Nanobody variants against a Pseudonocardia transcriptional activator domain

The target was a bacterial transcriptional activator domain-containing protein from Pseudonocardia, possibly a single domain of it.

Target sequence: MVDAGLARHPDSTVPDRIPVLLYLVELLAGTGDTARAAQVAAELRAHPLDAASAATLSEIELDVTVR

Starting nanobody, numbered sequentially along the chain: EVQLVESGGGLVQPGGSLRLSCAASGYTSSIRVMGWYRQAPGKGREFVAAIARSGYAKYADSVKGRFTISRDNSKNTVYLQMNSLRAEDTAVYYCAAFIFTIGLTDYWGQGTQVTVSS

A model of the two together, with the target as the first chain:
Amino acid sequence: MVDAGLARHPDSTVPDRIPVLLYLVELLAGTGDTARAAQVAAELRAHPLDAASAATLSEIELDVTVR
Amino acid sequence: EVQLVESGGGLVQPGGSLRLSCAASGYTSSIRVMGWYRQAPGKGREFVAAIARSGYAKYADSVKGRFTISRDNSKNTVYLQMNSLRAEDTAVYYCAAFIFTIGLTDYWGQGTQVTVSS
Repeated sequence: MVDAGLARHPDSTVPDRIPVLLYLVELLAGTGDTARAAQVAAELRAHPLDAASAATLSEIELDVTVR
Repeated sequence: EVQLVESGGGLVQPGGSLRLSCAASGYTSSIRVMGWYRQAPGKGREFVAAIARSGYAKYADSVKGRFTISRDNSKNTVYLQMNSLRAEDTAVYYCAAFIFTIGLTDYWGQGTQVTVSS
């Protein structure tokens, strides 16, 4: 008889992760990892952002493009 | 997919002004950042100014206080107002547009010559 264990799957949706993803984009931009920063920024833009988060992301996106 | 056309370059005396324009066409709704870069003969391309869709803008230290970037979202056009021009500003000026998808995708215009000469 196979014992049925409880599988733990942390429930996480992109809206719950927006603050963490914003922090990650900022870190990636600061270290010069523009490709990963752009990828995470695009993922953030795929979901509704409040005005403060959208403004913050806009600043990071511009910083990624500047050299 | 995106085409950029610059205009407004030319010959100007030191202390003069020029206004560059860059009109974007094609799939412009995905452009997050537009900006201006320049390249003088024998040098690498250098950042001049960029503006986000929100209006947030940044400038190279060498142009702060003299150049102003602005954006007309209804025309998908970005402008660079260049005042107090110096010989060191002589370069080909390129418009750039940046799209964030699976990475950073950039589009470039053909360039417009700015010559500052007494």

Every structure here was computed, and every statement about binding is a prediction drawn from a modeled interface, not a measurement.

1. Given S54L/F98Y, the model expected weaker binding than for the starting design, which remained the incumbent. In the binder's CDR2, S54 had only grazed target S58, whereas leucine lay against target A54 and S58. In CDR3, tyrosine kept the contact of F98 with target T65. However, binder Y56 shifted toward target A55 and S58, and both it and binder A50 lost target L62. Giving up this nonpolar surface may have outweighed the new contacts.

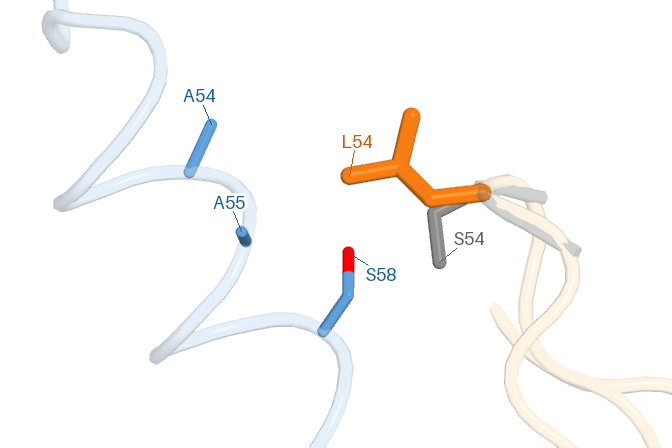
S54L beside target A54, A55 and S58, with the old side chain in gray, the new one in orange and target residues in blue. Throughout, dashed lines are the polar contacts of just the one model drawn; some don't hold up in repeat predictions, and the text doesn't count them.

2. With Y56L engineered into the binder, the target was predicted to find it an essentially unchanged partner, and the incumbent stayed. Leucine rested on target E59 and L62 as the CDR2 tyrosine had, although binder A50 lost touch with L62. Nonpolar bulk apparently could stand in for the aromatic ring.

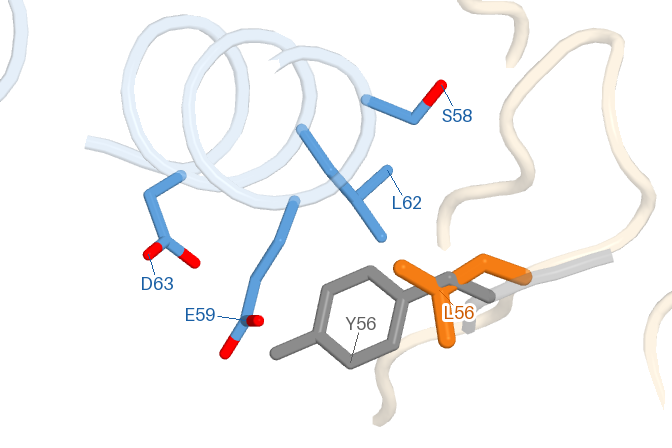
Y56L with target S58, E59, L62 and D63.

3. According to the prediction, the S54R variant bound far worse than the incumbent. The small serine had sat at the margin of target S58; with arginine, no reliable binding arrangement emerged. A long, positive side chain may have been hard to accommodate there, but no contacts were available to test that idea.

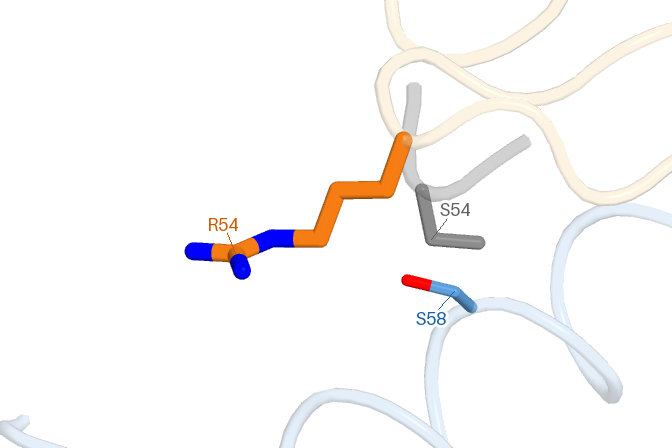
S54R near target S58.

4. Given S54L/F98Q, the expected binding was greatly diminished, and the complex could not be modeled with confidence. Binder S54 had skimmed target S58, while F98 had covered target T65. Since S54L had still yielded a defined complex alongside tyrosine at 98, the comparison suggested that an aromatic ring served T65 better than a flexible, polar amide.

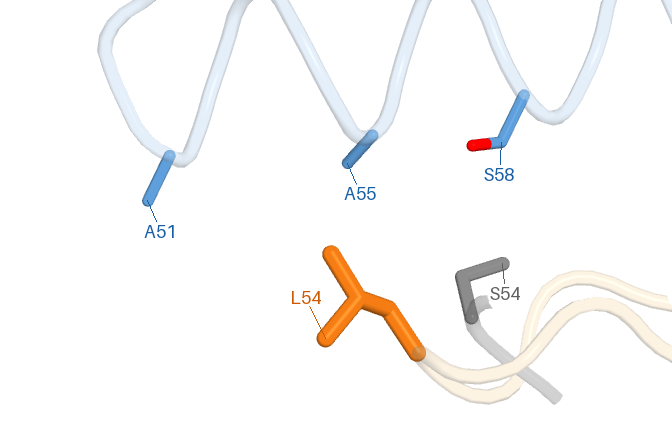
S54L with target A51, A55 and S58.

5. Once K58V was introduced, the binder was predicted to be a much looser partner, with no dependable placement on the target. This CDR2 lysine had lain against target L62 and formed a salt bridge with target D63. Valine is short, branched and uncharged, so it probably lacked the reach for the first role and could not fill the second.

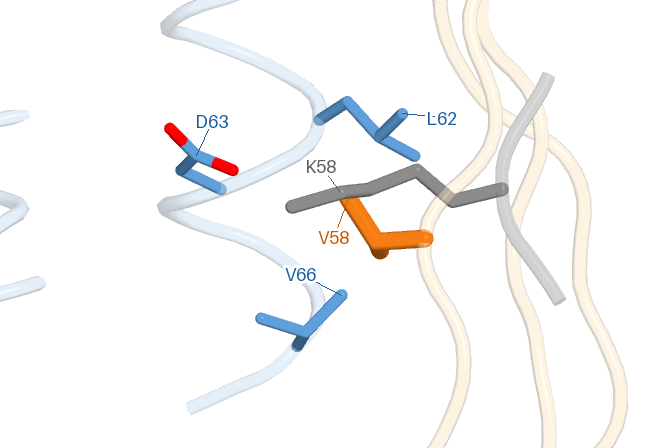
K58V with target L62, D63 and V66.

6. The prediction put the F98Y/L104S variant far below the incumbent and left its position on the target uncertain. In the binder's CDR3, F98 had rested on target T65, and L104 had brushed target A38, V64 and T65. Serine removed a hydrophobic group beside this patch and tyrosine added a hydroxyl, but their effects could not be separated.

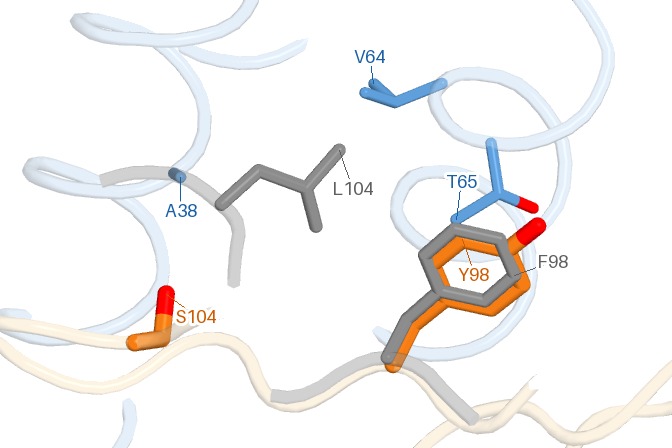
F98Y/L104S with target A38, V64 and T65.

7. Given A52D, the model expected sharply diminished binding and found no convincing complex. The CDR2 alanine had made only faint contact with target S58 and L62. Aspartate plausibly forced a charge into a confined space beside the leucine, where shedding its water would be costly.

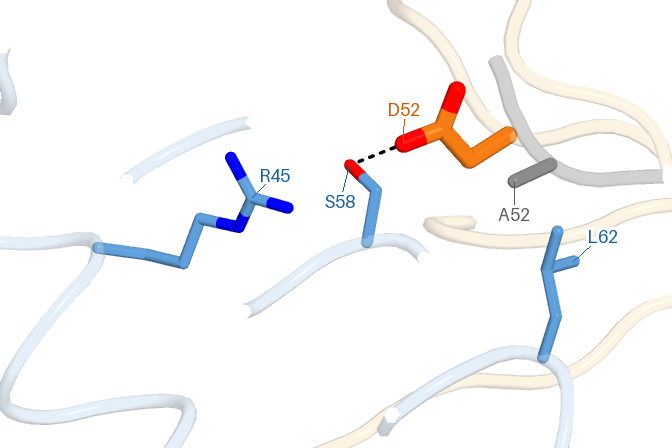
A52D with target R45, S58 and L62.

8. With R32I/A57P built in, the target was predicted to find the binder a far looser partner, and no trustworthy arrangement remained. R32, in CDR1, had contacted target R45 and E61, forming a salt bridge with E61 despite the like charge of R45. A57, in CDR2, had scarcely reached target L62. Isoleucine removed the charge, while proline may have strained the backbone; either could have contributed.

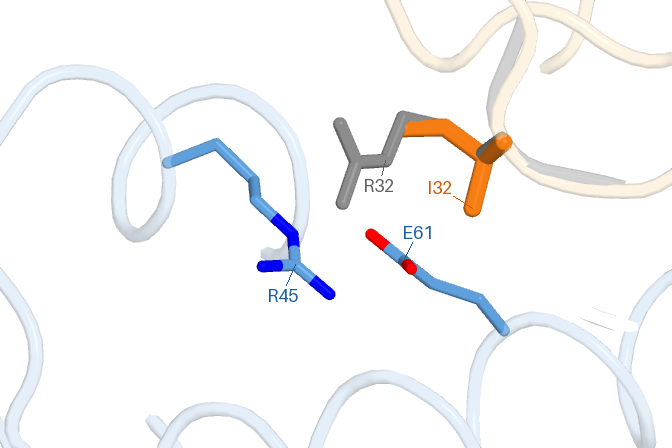
R32I near target R45 and E61, with the variant laid onto the earlier design's pose.

9. According to the prediction, the T101S variant bound better than the incumbent, and it became the new one. Threonine and serine at this CDR3 position both touched target A38, Q39 and A42 only lightly. The mutation removed a methyl group and kept the hydroxyl, but the contacts did not explain the gain.

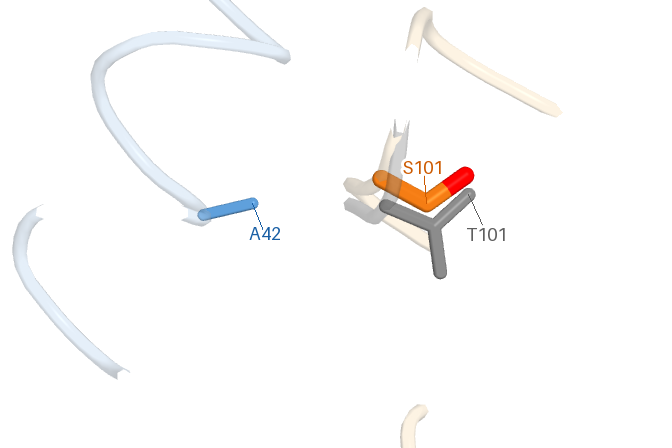
T101S beside target A42.

10. Given S54R/F100W, the expected binding fell far below that of the T101S incumbent, with no well-defined complex. Binder S54 had grazed target S58, and F100 in CDR3 had nestled among target A38, E61, V64 and T65. Tryptophan might have crowded that site, but S54R alone had already caused a large predicted loss, so little could be concluded about position 100.

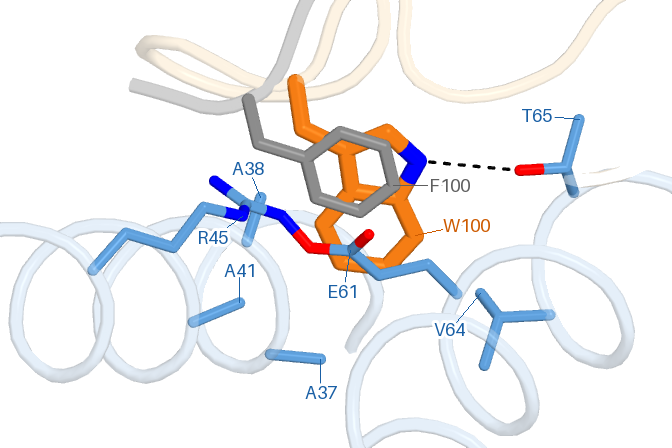
F100W with target A37, A38, A41, R45, E61, V64 and T65.

11. When G103Y was engineered in, the modeled binder became a looser partner. The CDR3 glycine had skirted target A35 and A38, and tyrosine kept only a faint contact with A38. The ring thus gained no real purchase, and the loop may have missed the backbone freedom of glycine.

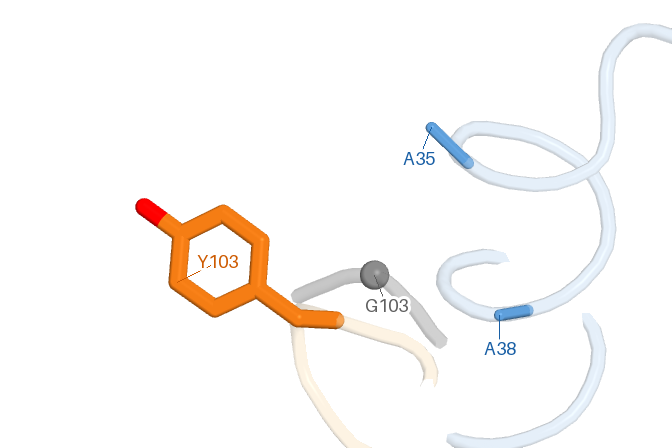
G103Y with target A35 and A38.

12. The A52S variant was predicted to bind about as well as the incumbent and was not retained. Serine lay on target L62, as alanine did in the incumbent, and binder S54 gained a hydrogen bond to target S58. Meanwhile, binder A50 and K58 drew away from L62, and R32 lost its packing on target E61, though not the salt bridge. These changes may have canceled out. Unlike aspartate, a small neutral residue was tolerated.

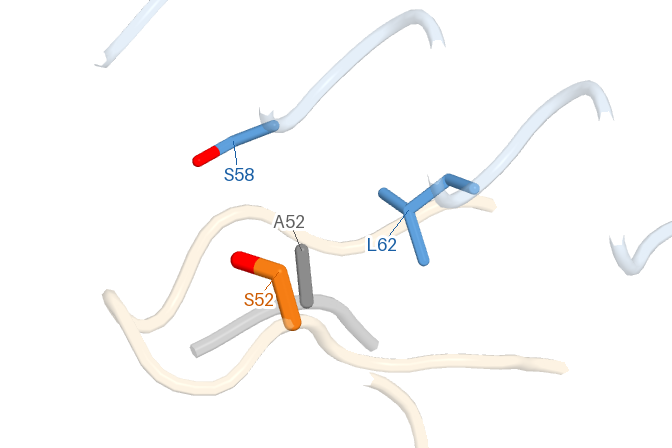
A52S with target S58 and L62.

13. Given Y56F/F100Y, the model expected much weaker binding and could not settle the binder on the target. Binder Y56 had covered target E59 and L62, and F100 had occupied the site formed by target A38, E61, V64 and T65. Because Y56L had dispensed with the hydroxyl at 56 without evident cost, suspicion fell on the new hydroxyl at 100, although that mutation was not tested alone.

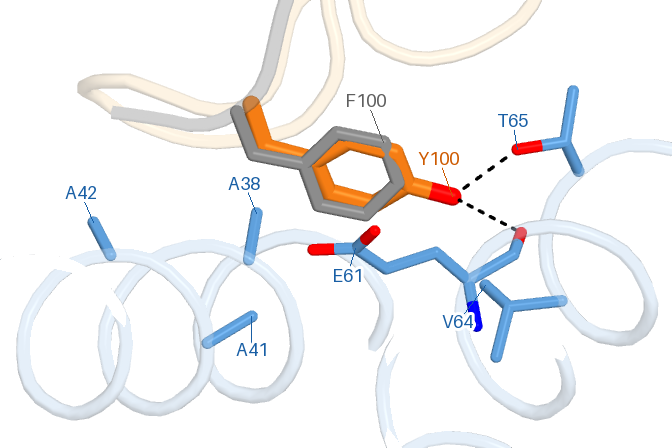
F100Y with target A38, A41, A42, E61, V64 and T65.

14. With R32A in place, the target was predicted to find the binder a looser partner. Alanine hardly reached target E61, giving up the arginine's salt bridge and its packing on E61 and target R45. Binder R53 now lay against R45, again bringing positive charges together. The bridge to E61 therefore seemed worth the arginine's unfavorable neighbor.

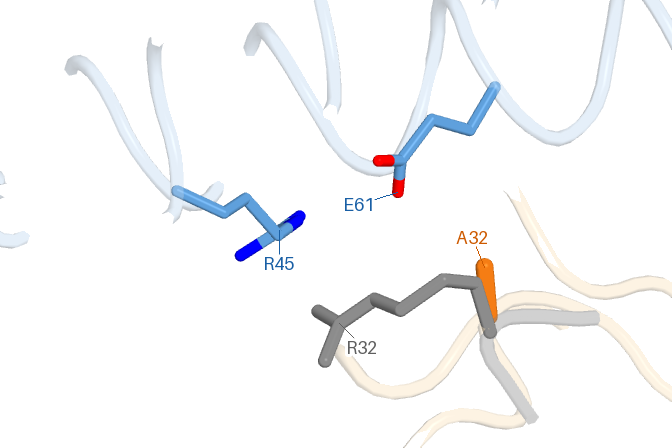
R32A with target R45 and E61.

15. According to the prediction, the S54N variant bound much as the incumbent did, and it was set aside. Asparagine brushed target A55 as well as S58, which serine had already skimmed, while binder A50 lost contact with target L62. A compact polar residue evidently fitted but formed no firm interaction.

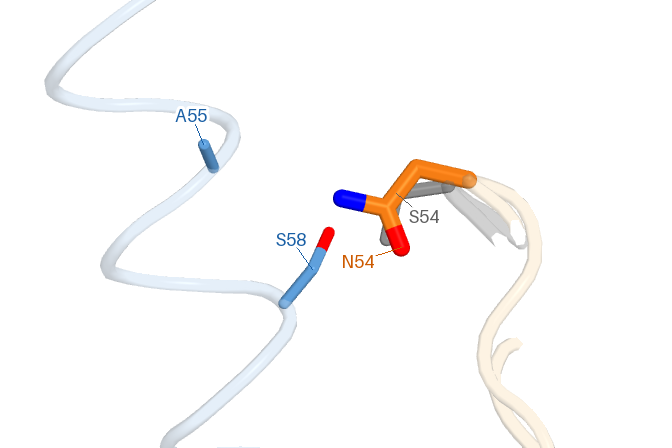
S54N with target A55 and S58.

16. Given A50G, the model expected improved binding, and the mutation joined T101S in the incumbent. The CDR2 alanine had pressed against target L62, whereas glycine only just reached it. Lost contact did not itself explain the gain; removing the methyl group may have let neighboring residues settle more comfortably around the target helix.

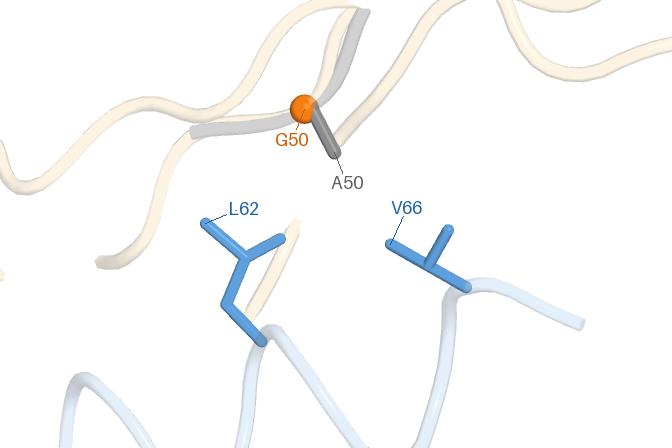
A50G with target L62 and V66.

17. With S54D/D106E engineered into it, the binder was predicted to be a tighter partner, and both mutations were carried forward. Aspartate at 54 made a hydrogen bond to target S58, which serine had only grazed. A short carboxylate is a good acceptor for a serine hydroxyl. Position 106, in CDR3, had no persistent target contact before or after. The hydrogen bond was the visible explanation, but neither mutation was tested separately.

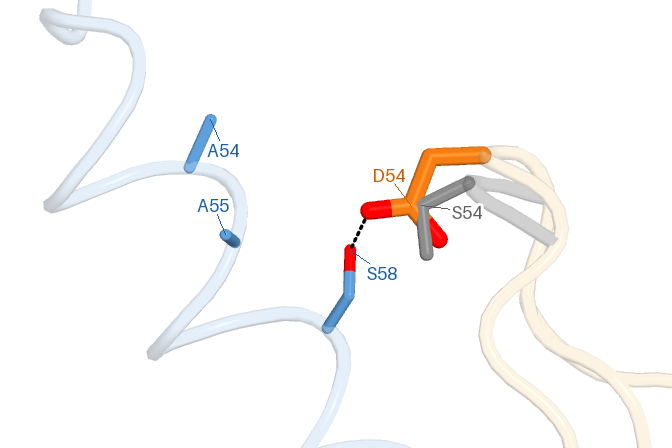
S54D with target A54, A55 and S58.

18. According to the prediction, the D54Q/Y56H variant bound worse than the incumbent, which was kept. Glutamine preserved the hydrogen bond to target S58, but histidine lay against target A55 instead of the tyrosine's E59 and L62. Binder K58 also lost its packing on L62, while binder A52 gained a contact there. Poorer coverage of L62 was a plausible cause, echoing the first variant, though the lost charge at 54 could also have mattered.

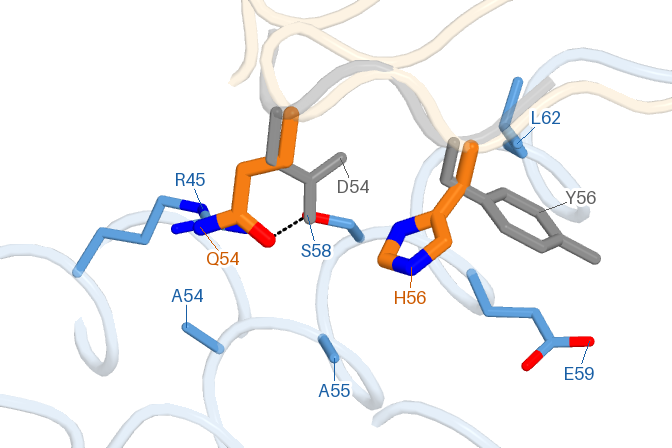
D54Q/Y56H with target R45, A54, A55, S58, E59 and L62.

The best design overall carried A50G/S54D/T101S/D106E. It was predicted to bind far better than the starting nanobody, with moderate confidence in the modeled interface.

Final sequence: EVQLVESGGGLVQPGGSLRLSCAASGYTSSIRVMGWYRQAPGKGREFVAGIARDGYAKYADSVKGRFTISRDNSKNTVYLQMNSLRAEDTAVYYCAAFIFSIGLTEYWGQGTQVTVSS

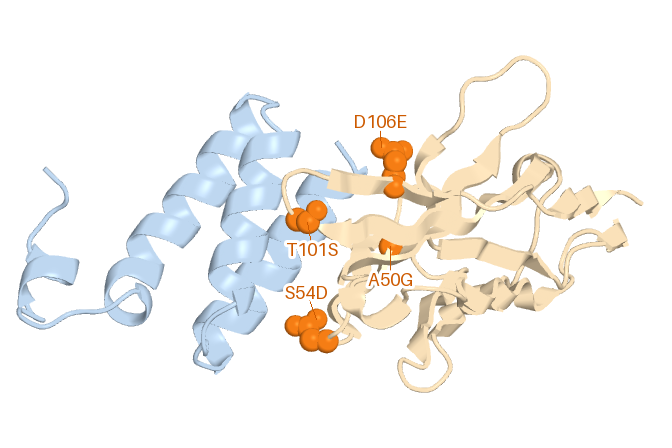
The whole final complex, with the target in pale blue, the binder in pale orange and side chains that differ from the start as orange spheres.

The predictions favored a binder that covered the target's helical surface around L62 and T65 with nonpolar side chains. Binder F100 lay on target A38, E61, V64 and T65, and F98 on T65, with phenylalanine the best-supported choice at both. Binder Y56 covered target E59 and L62, a role leucine could also fill. Other contacts came from residues never varied: binder V33 on target E61, L62 and T65, framework F47 on target V66, and framework Y37 hydrogen bonded to the backbone of T65. Binder L104 rested on target T34.

Around this core, the predictions favored long positive side chains at binder positions 32 and 58, forming salt bridges with target E61 and D63, and a short polar residue at 54, with aspartate bonding to target S58 in the best design. Small residues suited the remaining spaces: glycine at 50 and 103, alanine or serine at 52, and serine at 101.

The clearest things to avoid, as modeled, were removing either salt bridge and introducing aspartate at 52, arginine at 54 or tyrosine at 103. Paired mutations gave less certain warnings against altering F98 or F100, making 104 polar, placing proline at 57, or drawing residue 56 away from target L62.